Target, a TetR/AcrR family transcriptional regulator from Stenotrophomonas: MRKTLLNATHSSSVRVPGILIRETAALIVRNGRSSVTVSEILECSGVSRGAMFHHFYCKQDLIDATFASWLQGFSLDVEQRMRANGLRYGAFTNAYVESVVEGCRRHDVAMLSALIIRLDLAQLPALQWIEWMKKRLATDPSEADDPALKSARLAADGLWLGTLSCPAPANEPKIDTPTPELSAQRCGYGPSHRLF

Starting nanobody: QVQLQESGGGLVQAGGSLRLSCVASGRSLGFFELVWFRQAPGKERKFVAAILGEFTNYAESVKGRFTISRDNAKNTVHLQMNSLKPEDTAVYYCHSEGLFGGDEYWGKGTQVTVSS

The two are predicted to dock like this:
């Protein structure tokens, strides 16, 4: 699939990081898990092993960059909705709920369940998500402790968590949890701090 | 759906600078890889620069002279072009592709002409 796009543009071979991130995102969401293999990524993207590791130190570095790219997009979508709703009360919470609902319809928020709930919470994607939420609530402290707004955010979290309860097709593998407790050391120093 | 509109093209002397902009409407660009391509008369469209998240890539012919950047608040991607050469003359196109595939969009292009 991605091989066709790469060939059609002739210049997309120099877009290797973008191709890898996009294909990894699609694989994670489609499979509902972060336990994608290097072989799956290379096969779907049409990128050689050498080209992949020229740009990313290890598979986890690519997974971290993929989540960071998604989180940047999610964060901007929430910010855009905040500007559009113009609310004095619950501007962030309402935008968050709307972004989650739309993300469910577009299947974008399966990234959260695949990477955050099914991974070790000490891994970089979970830490990035936790810090993002803390930072957003800190910019509008009136929302953090308001019971109605907290309840609305928890309900939205229930929506994206719902991707964990979808039955897997009979022939798909179950979600495997990567086990390294400090995965930032899994491949040494890489640019795993690219976003957030 | 996304609509892309380029601006900032024009005529410039060799050694000069231009800044191209591509404004998106319809959706936030945060879920997209943004790419500049260029097409010289009679030639194939060629990659210039791309940005996804904080990752940037450049064609070798423009590396060190061109800088791609994103202004997320204005839903805009920029191409700063310095030390322009006559061979940089082309129509420059803004292109976007969704993070999960699909949703491919192209702008109409903006002409850049570099005179000797």
């Amino acid at each position: 699939m991605r091989k066709t796009l790469l060939n059609a543009t002739h210049s997309s071979s120099v877009r290797v990081p973008g191709i890898l991130i996009r294909e990894t995102a699609a694989l994670i969401v489609r499979n509902g898990r972060s336990s994608v293999t290097v072989s799956e990524i290379l096969e779907c993207s049409g990128v050689s092993r050498g080209a992949m590791f020229h740009h990313f130190y290890c598979k986890q570095d690519l997974i971290d960059a993929t989540f960071a790219s998604w989180l940047q997009g999610f964060s901007l979508d929430v910010e855009q909705r905040m500007r559009a709703n113009g609310l004095r009360y619950g501007a962030f919470t309402n935008a968050y709920v709307e972004s989650v609902v739309e993300g469910c319809r577009r299947h974008d928020v399966a990234m959260l369940s695949a990477l955050i709930i099914r991974l070790d919470l000490a891994q970089l994607p979970a830490l990035q998500w936790i810090e993002w939420m803390k930072k957003r609530l800190a910019t509008d402290p009136s929302e953090a402790d308001d019971p109605a707004l907290k309840s609305a955010r928890l309900a939205a979290d229930g929506l994206w968590l719902g991707t964990l309860s979808c039955p897997a097709p009979a022939n798909e593998p179950k979600i495997d949890t990567p086990t390294p407790e400090l995965s930032a050391q899994r491949c040494g120093y890489g640019p795993s701090h690219r976003l957030f | 759906q996304v609509q892309l509109q380029e601006s900032g093209g024009g005529l410039v002397q060799a050694g000069g600078s231009l800044r191209l902009s591509c404004v998106a409407s319809g959706r936030s660009l945060g879920f997209f890889e943004l790419v500049w391509f260029r097409q010289a008369p009679g030639k194939e469209r060629k990659f210039v620069a791309a940005i996804l998240g904080e990752f940037t890539n450049y064609a070798e012919s423009v590396k060190g002279r061109f800088t791609i950047s994103r202004d997320n608040a204005k839903n805009t991607v920029h191409l700063q072009m310095n030390s322009l050469k006559p061979e940089d003359t082309a129509v420059y196109y803004c292109h976007s592709e969704g993070l999960f595939g699909g949703d491919e969009y192209w702008g109409k292009g903006t002409q850049v002409t570099v005179s000797s």

The site was mostly helical. On the target, Arg15 and Arg22 formed a positive patch beside Pro17, Gly18 and Ile21, while Ala25, Trp70, Phe74 and Met111 offered a nonpolar surface. The nanobody met this site with all three CDRs and a little framework. Numbering runs sequentially along each chain rather than following an antibody scheme.

All structures and outcomes here came from modelling, and none was checked by experiment. Each step mutated the template, meaning the best design up to that point, and was compared with it.

## Step 1: E33W

Glu33, in the nanobody's CDR1, formed salt bridges with target Arg15 and Arg22 and lay against target Gly18. Replacing it with tryptophan was predicted to impair binding severely. The variant could not be placed reliably on the target, probably because a bulky, neutral ring cannot balance the arginines' charge.

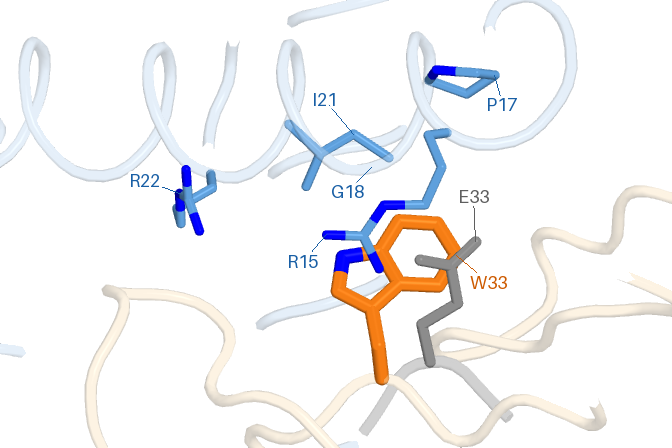
E33W near target Arg15, Gly18 and Arg22, with the old side chain gray, the new one orange and target residues blue. Each close-up shows one of several predicted models, with close polar atoms joined by dashes; only those that persist from model to model count as bonds in the text.

## Step 2: L52Y

Leu52 of CDR2 rested against target Gly18 and Ile21. Tyrosine here was predicted to impair binding greatly, and no dependable binding mode emerged. A glycine lets a partner come close to a helix, and the long, rigid ring may have been too large for that gap.

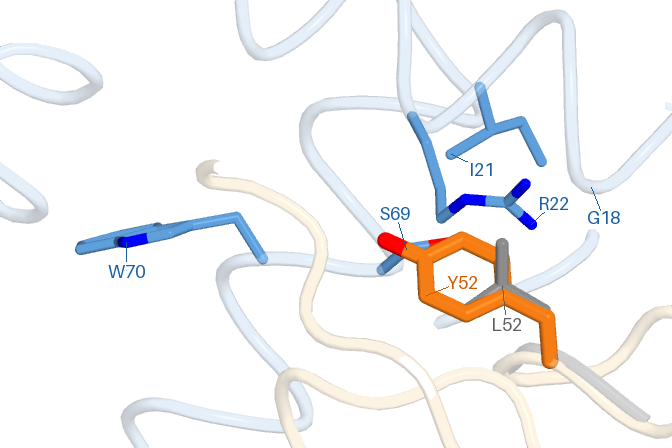
L52Y, overlaid on the earlier design's pose, near target Gly18, Ile21 and Arg22.

## Step 3: E54K/L99Y/D103K

Leu99 of CDR3 touched target Arg22, Ala25 and Trp70, whereas the nanobody's Glu54 (CDR2) and Asp103 (CDR3) had no lasting contacts. Together the mutations were predicted to impair binding sharply, leaving the complex too uncertain to interpret. Tyrosine may have crowded the leucine's space, or swapping acids for lysines may have suited the arginine-rich site poorly. The causes could not be separated.

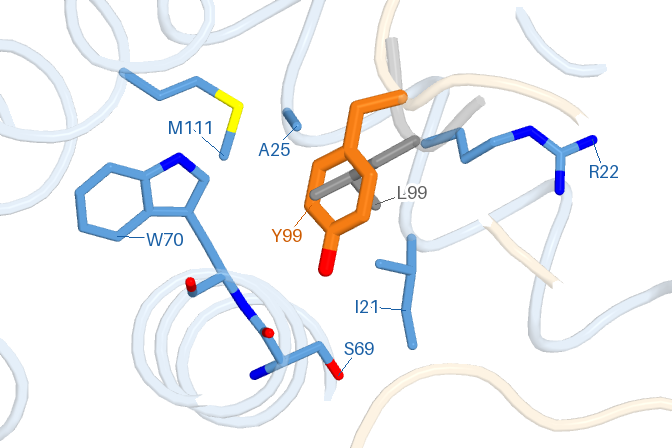
L99Y among target Arg22, Ala25 and Trp70.

## Step 4: E33K

This mutation reversed the charge of the CDR1 glutamate paired with target Arg15 and Arg22. It was predicted to impair binding drastically, with no credible placement of the nanobody. Lysine would be repelled by the arginines, but neutral tryptophan had also fared badly, so losing the acid was the likely common cause.

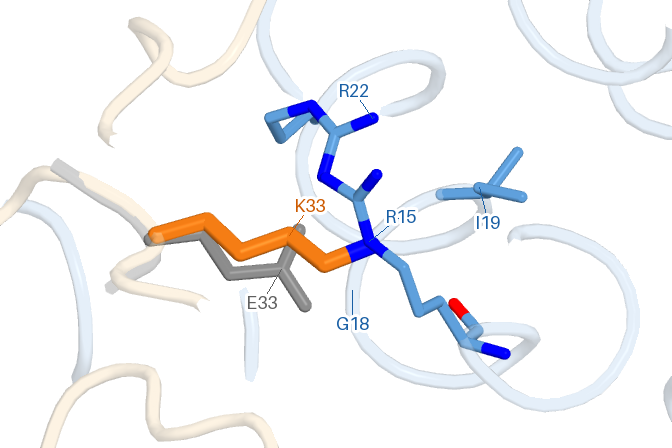
E33K, overlaid on the earlier design's pose, beside target Arg15 and Arg22.

## Step 5: N57Q

Asn57 of CDR2 lay against target Pro17. Lengthening it to glutamine was predicted to leave binding essentially unchanged, and the starting design remained the template. Gln57 kept that contact and reached target Val14, while the nanobody's Val35 lost touch with target Arg15. The position seemed to have room for either amide.

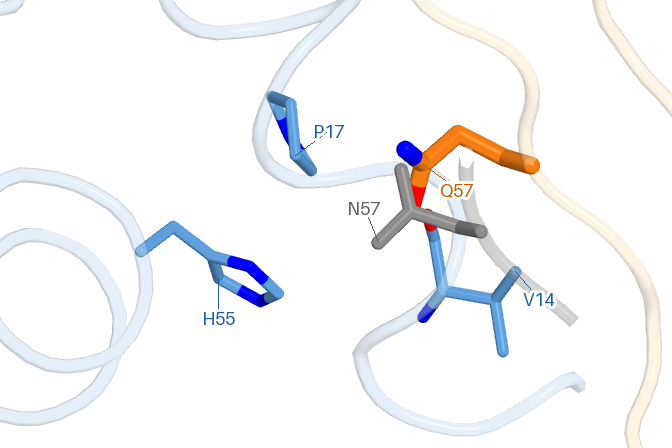
N57Q near target Val14, Pro17 and His55.

## Step 6: N57E/E97L/D103E

In the nanobody, Asn57 touched target Pro17 and Asp103 had no regular partner. Glu97 of CDR3 formed salt bridges with target Arg2, Arg15 and Arg22 and also touched target Leu5. The combination was predicted to improve binding and became the template.

Glu57 stayed against target Pro17, Leu97 lay along target Arg22, and Glu103 remained free. Elsewhere, the nanobody's Glu54 gained a hydrogen bond to target Gln72, and its Val35 left target Arg15. Leucine can cover an arginine's hydrocarbon stem without the cost of stripping water from an acid, which may have offset the lost salt bridges. No single mutation could be credited.

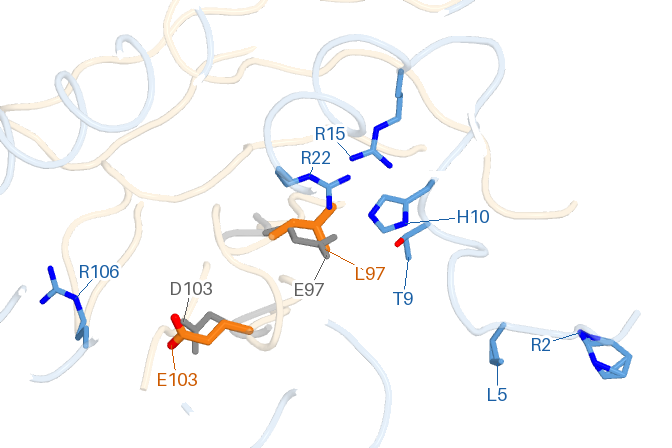
E97L and D103E with target Arg2, Arg15, Arg22 and Arg106.

## Step 7: L99I

Leu99 sat against target Arg22, Ala25 and Trp70. Its isomer isoleucine was predicted to impair binding. Ile99 gave up those contacts for target Ser69, and the hydrogen bond from the nanobody's Glu54 to target Gln72 disappeared. Since the two residues are similarly hydrophobic, shape was the likely cause: isoleucine branches closer to the backbone.

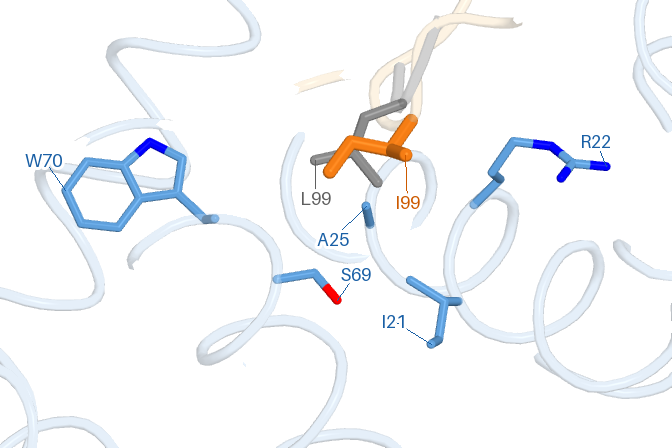
L99I with target Arg22, Ala25, Ser69 and Trp70.

## Step 8: S28P/L52V/G53A/E54R

Ser28 of CDR1 grazed target Leu76 and Gln80. In CDR2, Leu52 touched target Gly18 and Ile21, Gly53 skimmed target Ser69 and Gln72, and Glu54 hydrogen-bonded to that glutamine. This set was predicted to improve binding and was carried forward.

The nanobody settled differently. Pro28 nestled against target Leu76, Asp77 and Gln80, Val52 met target Pro17 and Gly18, Ala53 made only light contact, and Arg54 formed a salt bridge with target Asp61. The nanobody's Phe55 moved toward target His55, and its Leu99 exchanged target Ala25 for Ile21. A stiffer CDR1, a compact residue at 52 and the new charge pair were all plausible contributors, but none was tested alone.

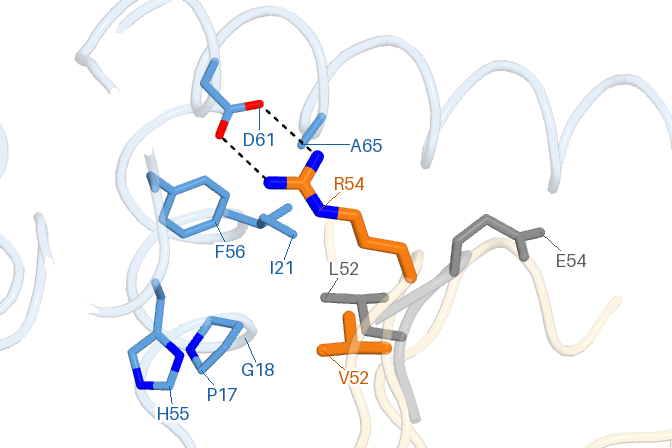
L52V and E54R with target Pro17, Gly18, Ile21 and Asp61.

## Step 9: P28R/G30H/F31N

Within CDR1, Pro28 touched target Leu76, Asp77 and Gln80, Gly30 brushed the helix around target Gln72, and Phe31 lay over target Gly73 and Phe74. Changing all three was predicted to impair binding.

In the altered pose, Arg28 retained only target Gln80 and came near the like-charged target Arg83. His30 reached target Gly73 and Leu76, but Asn31 hardly met the surface. Lost aromatic packing and charge repulsion probably outweighed what the histidine added.

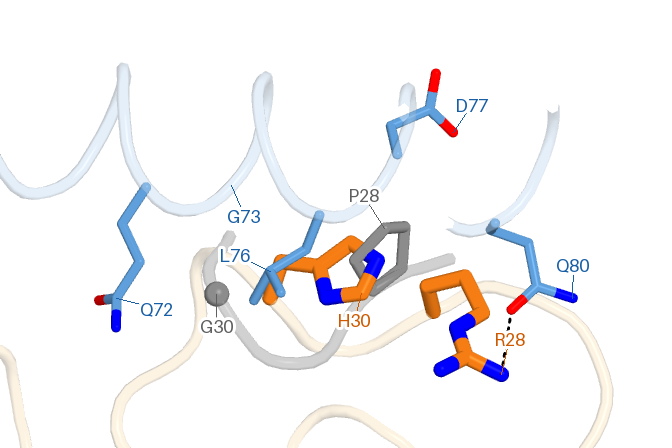
P28R and G30H along target Gly73, Leu76, Asp77 and Gln80.

## Step 10: R27N/L99D/F100S

Arg27 of CDR1 paired with target Asp108 while lying against the like-charged target Arg106. In CDR3, Leu99 touched target Ile21 and Arg22, and Phe100 touched target Ala25, Ser69, Trp70 and Met111. A large impairment of binding was predicted for these mutations.

Asn27 and Asp99 made only glancing contacts, and Ser100 made none that lasted. As the nanobody moved, its Phe31 lost its packing and its Glu33 parted from target Arg15, despite some new CDR2 contacts. Small polar residues probably could not fill the nonpolar surface, though the lost salt bridge at 27 may also have mattered.

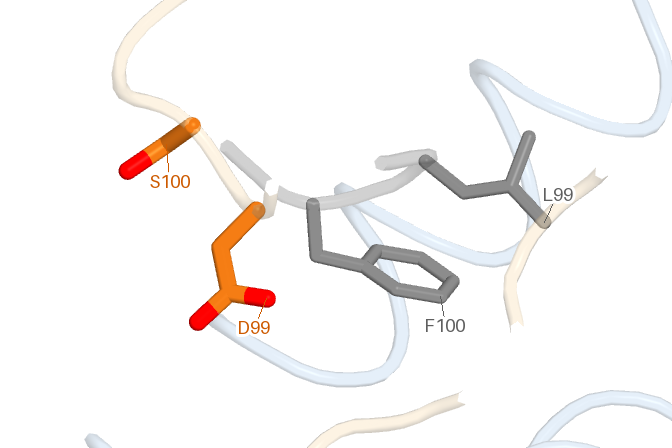
L99D and F100S, with the old nanobody overlaid on the new pose and no target residue near enough to draw.

## Step 11: P28S/E33K/L99V

The nanobody's Pro28 lay against target Leu76, Asp77 and Gln80, its Glu33 paired with target Arg15 and Arg22, and its Leu99 touched target Ile21 and Arg22. The variant was predicted to impair binding heavily and yielded no trustworthy complex. E33K alone had done the same on the starting design and could have explained this, so little was learned about the other mutations.

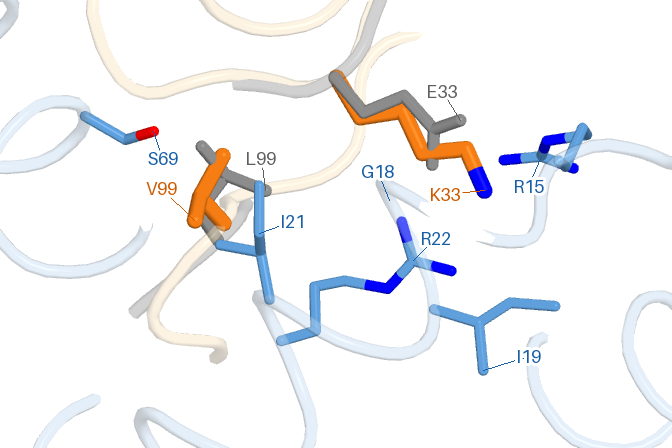
E33K and L99V, overlaid on the earlier design's pose, near target Arg15, Ile21 and Arg22.

## Step 12: G26H

Gly26, at the start of CDR1, only brushed target Gln80. Introducing histidine was predicted to impair binding. His26 added no real contact, and the interface rearranged: the nanobody's Pro28 left target Asp77 and its Phe31 left target Gly73 and Phe74, while its Phe32 moved against target Gly18, Ile21 and Arg22. Glycine may have allowed a backbone shape that positioned the loop.

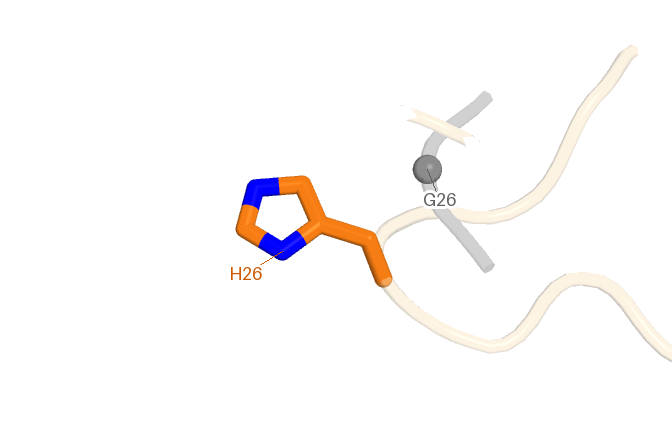
G26H, with no target residue near enough to draw.

## Step 13: L97G

Leu97 of CDR3 lay along target Arg22. Removing its side chain was predicted to impair binding. Gly97 had no persistent contact, and the nanobody repositioned, with its Phe32 reaching target Arg22 and its Phe100 losing target Ser69. A side chain here probably helped both to cover the arginine and to steady CDR3.

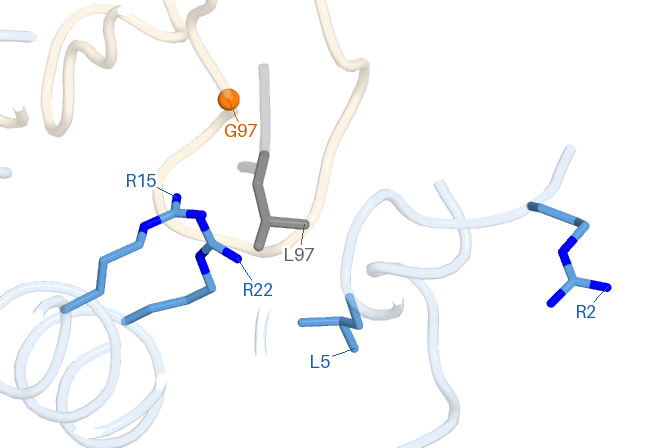
L97G near target Arg15 and Arg22.

## Step 14: F31I/L97Q/G102K

The nanobody's Phe31 covered target Gly73 and Phe74, its Leu97 touched target Arg22, and its Gly102 in CDR3 had no stable partner. The prediction was that these mutations would impair binding.

Ile31 merely grazed target Gln72, Gln97 scarcely reached target Arg22, and Lys102 found no partner. The nanobody shifted, losing contacts through Pro28, Phe47 and Val52 while gaining some through Phe32. Isoleucine may have been a poor substitute for a flat ring over a glycine, although its effect was not isolated.

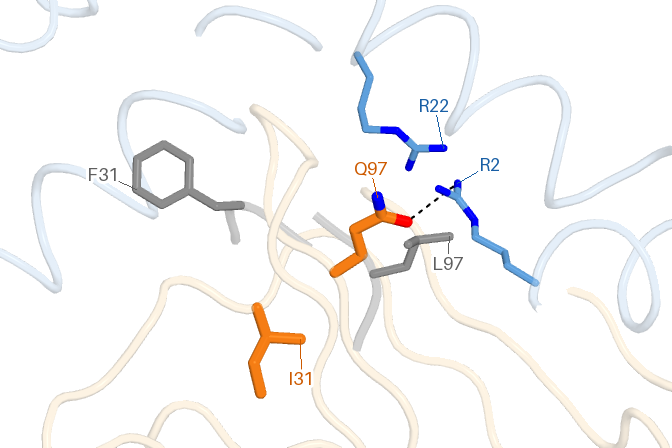
F31I and L97Q, with the old nanobody overlaid on the new pose, shown with target Arg2 and Arg22.

## Step 15: G101N

Gly101 of CDR3 made no sustained contact with the target. Asparagine was predicted to have little effect on binding, so the template was kept. Asn101 did hydrogen-bond to target Asp108, and the nanobody's Pro28 picked up target Gly73. An exposed hydrogen bond often just replaces one with water, which may explain the lack of benefit.

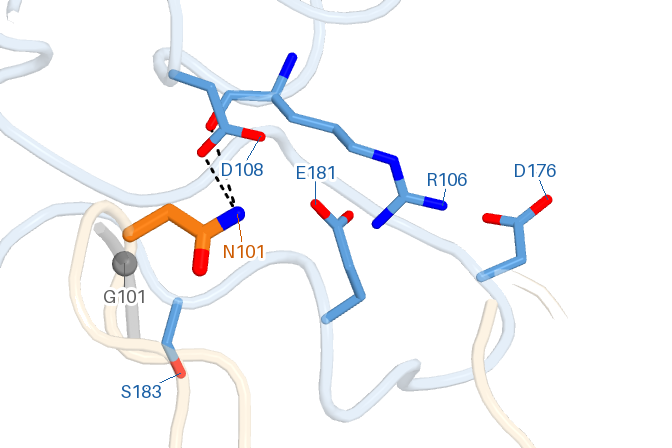
G101N near target Arg106 and Asp108.

## Step 16: G30A

Gly30 of CDR1 lightly touched target Ser69, Gln72 and Gly73. Adding a methyl group was predicted to improve binding, and the variant became the template. Ala30 rested against target Gln72, with no other contact changes apparent. It probably filled a small gap and may also have restrained the loop.

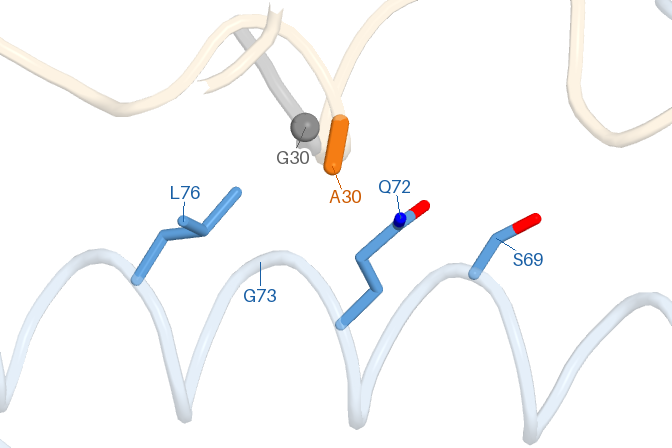
G30A beside target Ser69, Gln72 and Gly73.

## Step 17: E57D/L97E/G101S/G102P

The nanobody's Glu57 touched target Pro17 and hydrogen-bonded to the backbone of target Arg15. Its Leu97 lay against target Arg22, while its Gly101 and Gly102 had no fixed partners. Binding was predicted to stay about the same, and the mutations were not kept.

Asp57 preserved the hydrogen bond and touched target Val14 instead of Pro17. Glu97 regained salt bridges with target Arg15 and Arg22, while Ser101 and Pro102 only skimmed the target. Charge pairing and nonpolar packing at 97 may have been worth about the same, although the other mutations could have masked a difference.

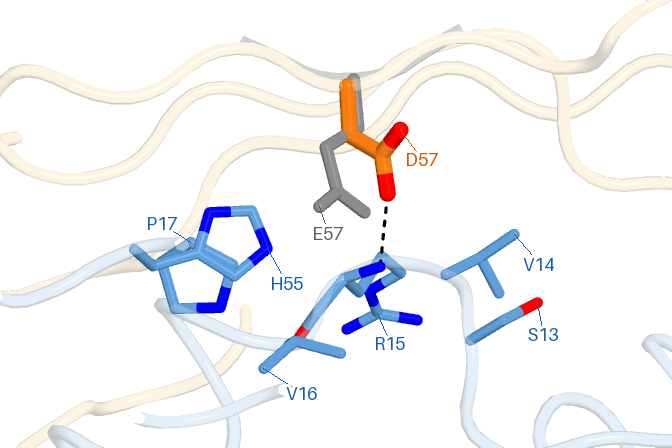
E57D near target Val14, Arg15 and Pro17.

## What the predictions favored

The best design came from step 16: QVQLQESGGGLVQAGGSLRLSCVASGRPLAFFELVWFRQAPGKERKFVAAIVARFTEYAESVKGRFTISRDNAKNTVHLQMNSLKPEDTAVYYCHSLGLFGGEEYWGKGTQVTVSS

It carried S28P/G30A/L52V/G53A/E54R/N57E/E97L/D103E and was predicted to improve binding greatly over the start, with a confidently modelled interface.

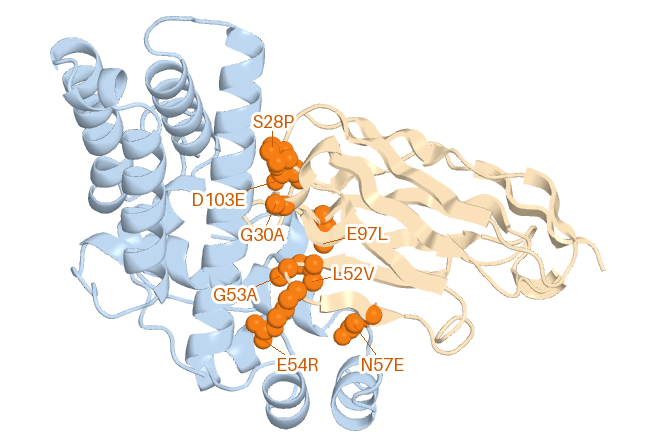
The whole final complex, with the target pale blue, the nanobody pale orange and side chains that differ from the start as orange spheres.

The predictions favored an acid at nanobody position 33, facing target Arg15 and Arg22, with hydrophobic residues nearby. Leu99 suited target Ile21 and Arg22 better than its isomer seemed to suit that area. Phe31 and Phe100 covered the surface around target Trp70, although neither was mutated alone. Position 97 needed a side chain that engaged target Arg22, and both leucine and glutamate served.

Where the nanobody approached the helices closely, the favored residues were compact: Pro28, Ala30 and Val52. Around the edge, the best design paired Arg27 with target Asp108, Arg54 with target Asp61, Glu103 with target Arg106 and Glu57 with the backbone of target Arg15, though their individual value was unresolved. The predictions argued against losing the acid at 33, a large ring at 52, replacing Gly26 with a bulky residue, glycine at 97, and reshaping Leu99 or making the hydrophobic residues polar.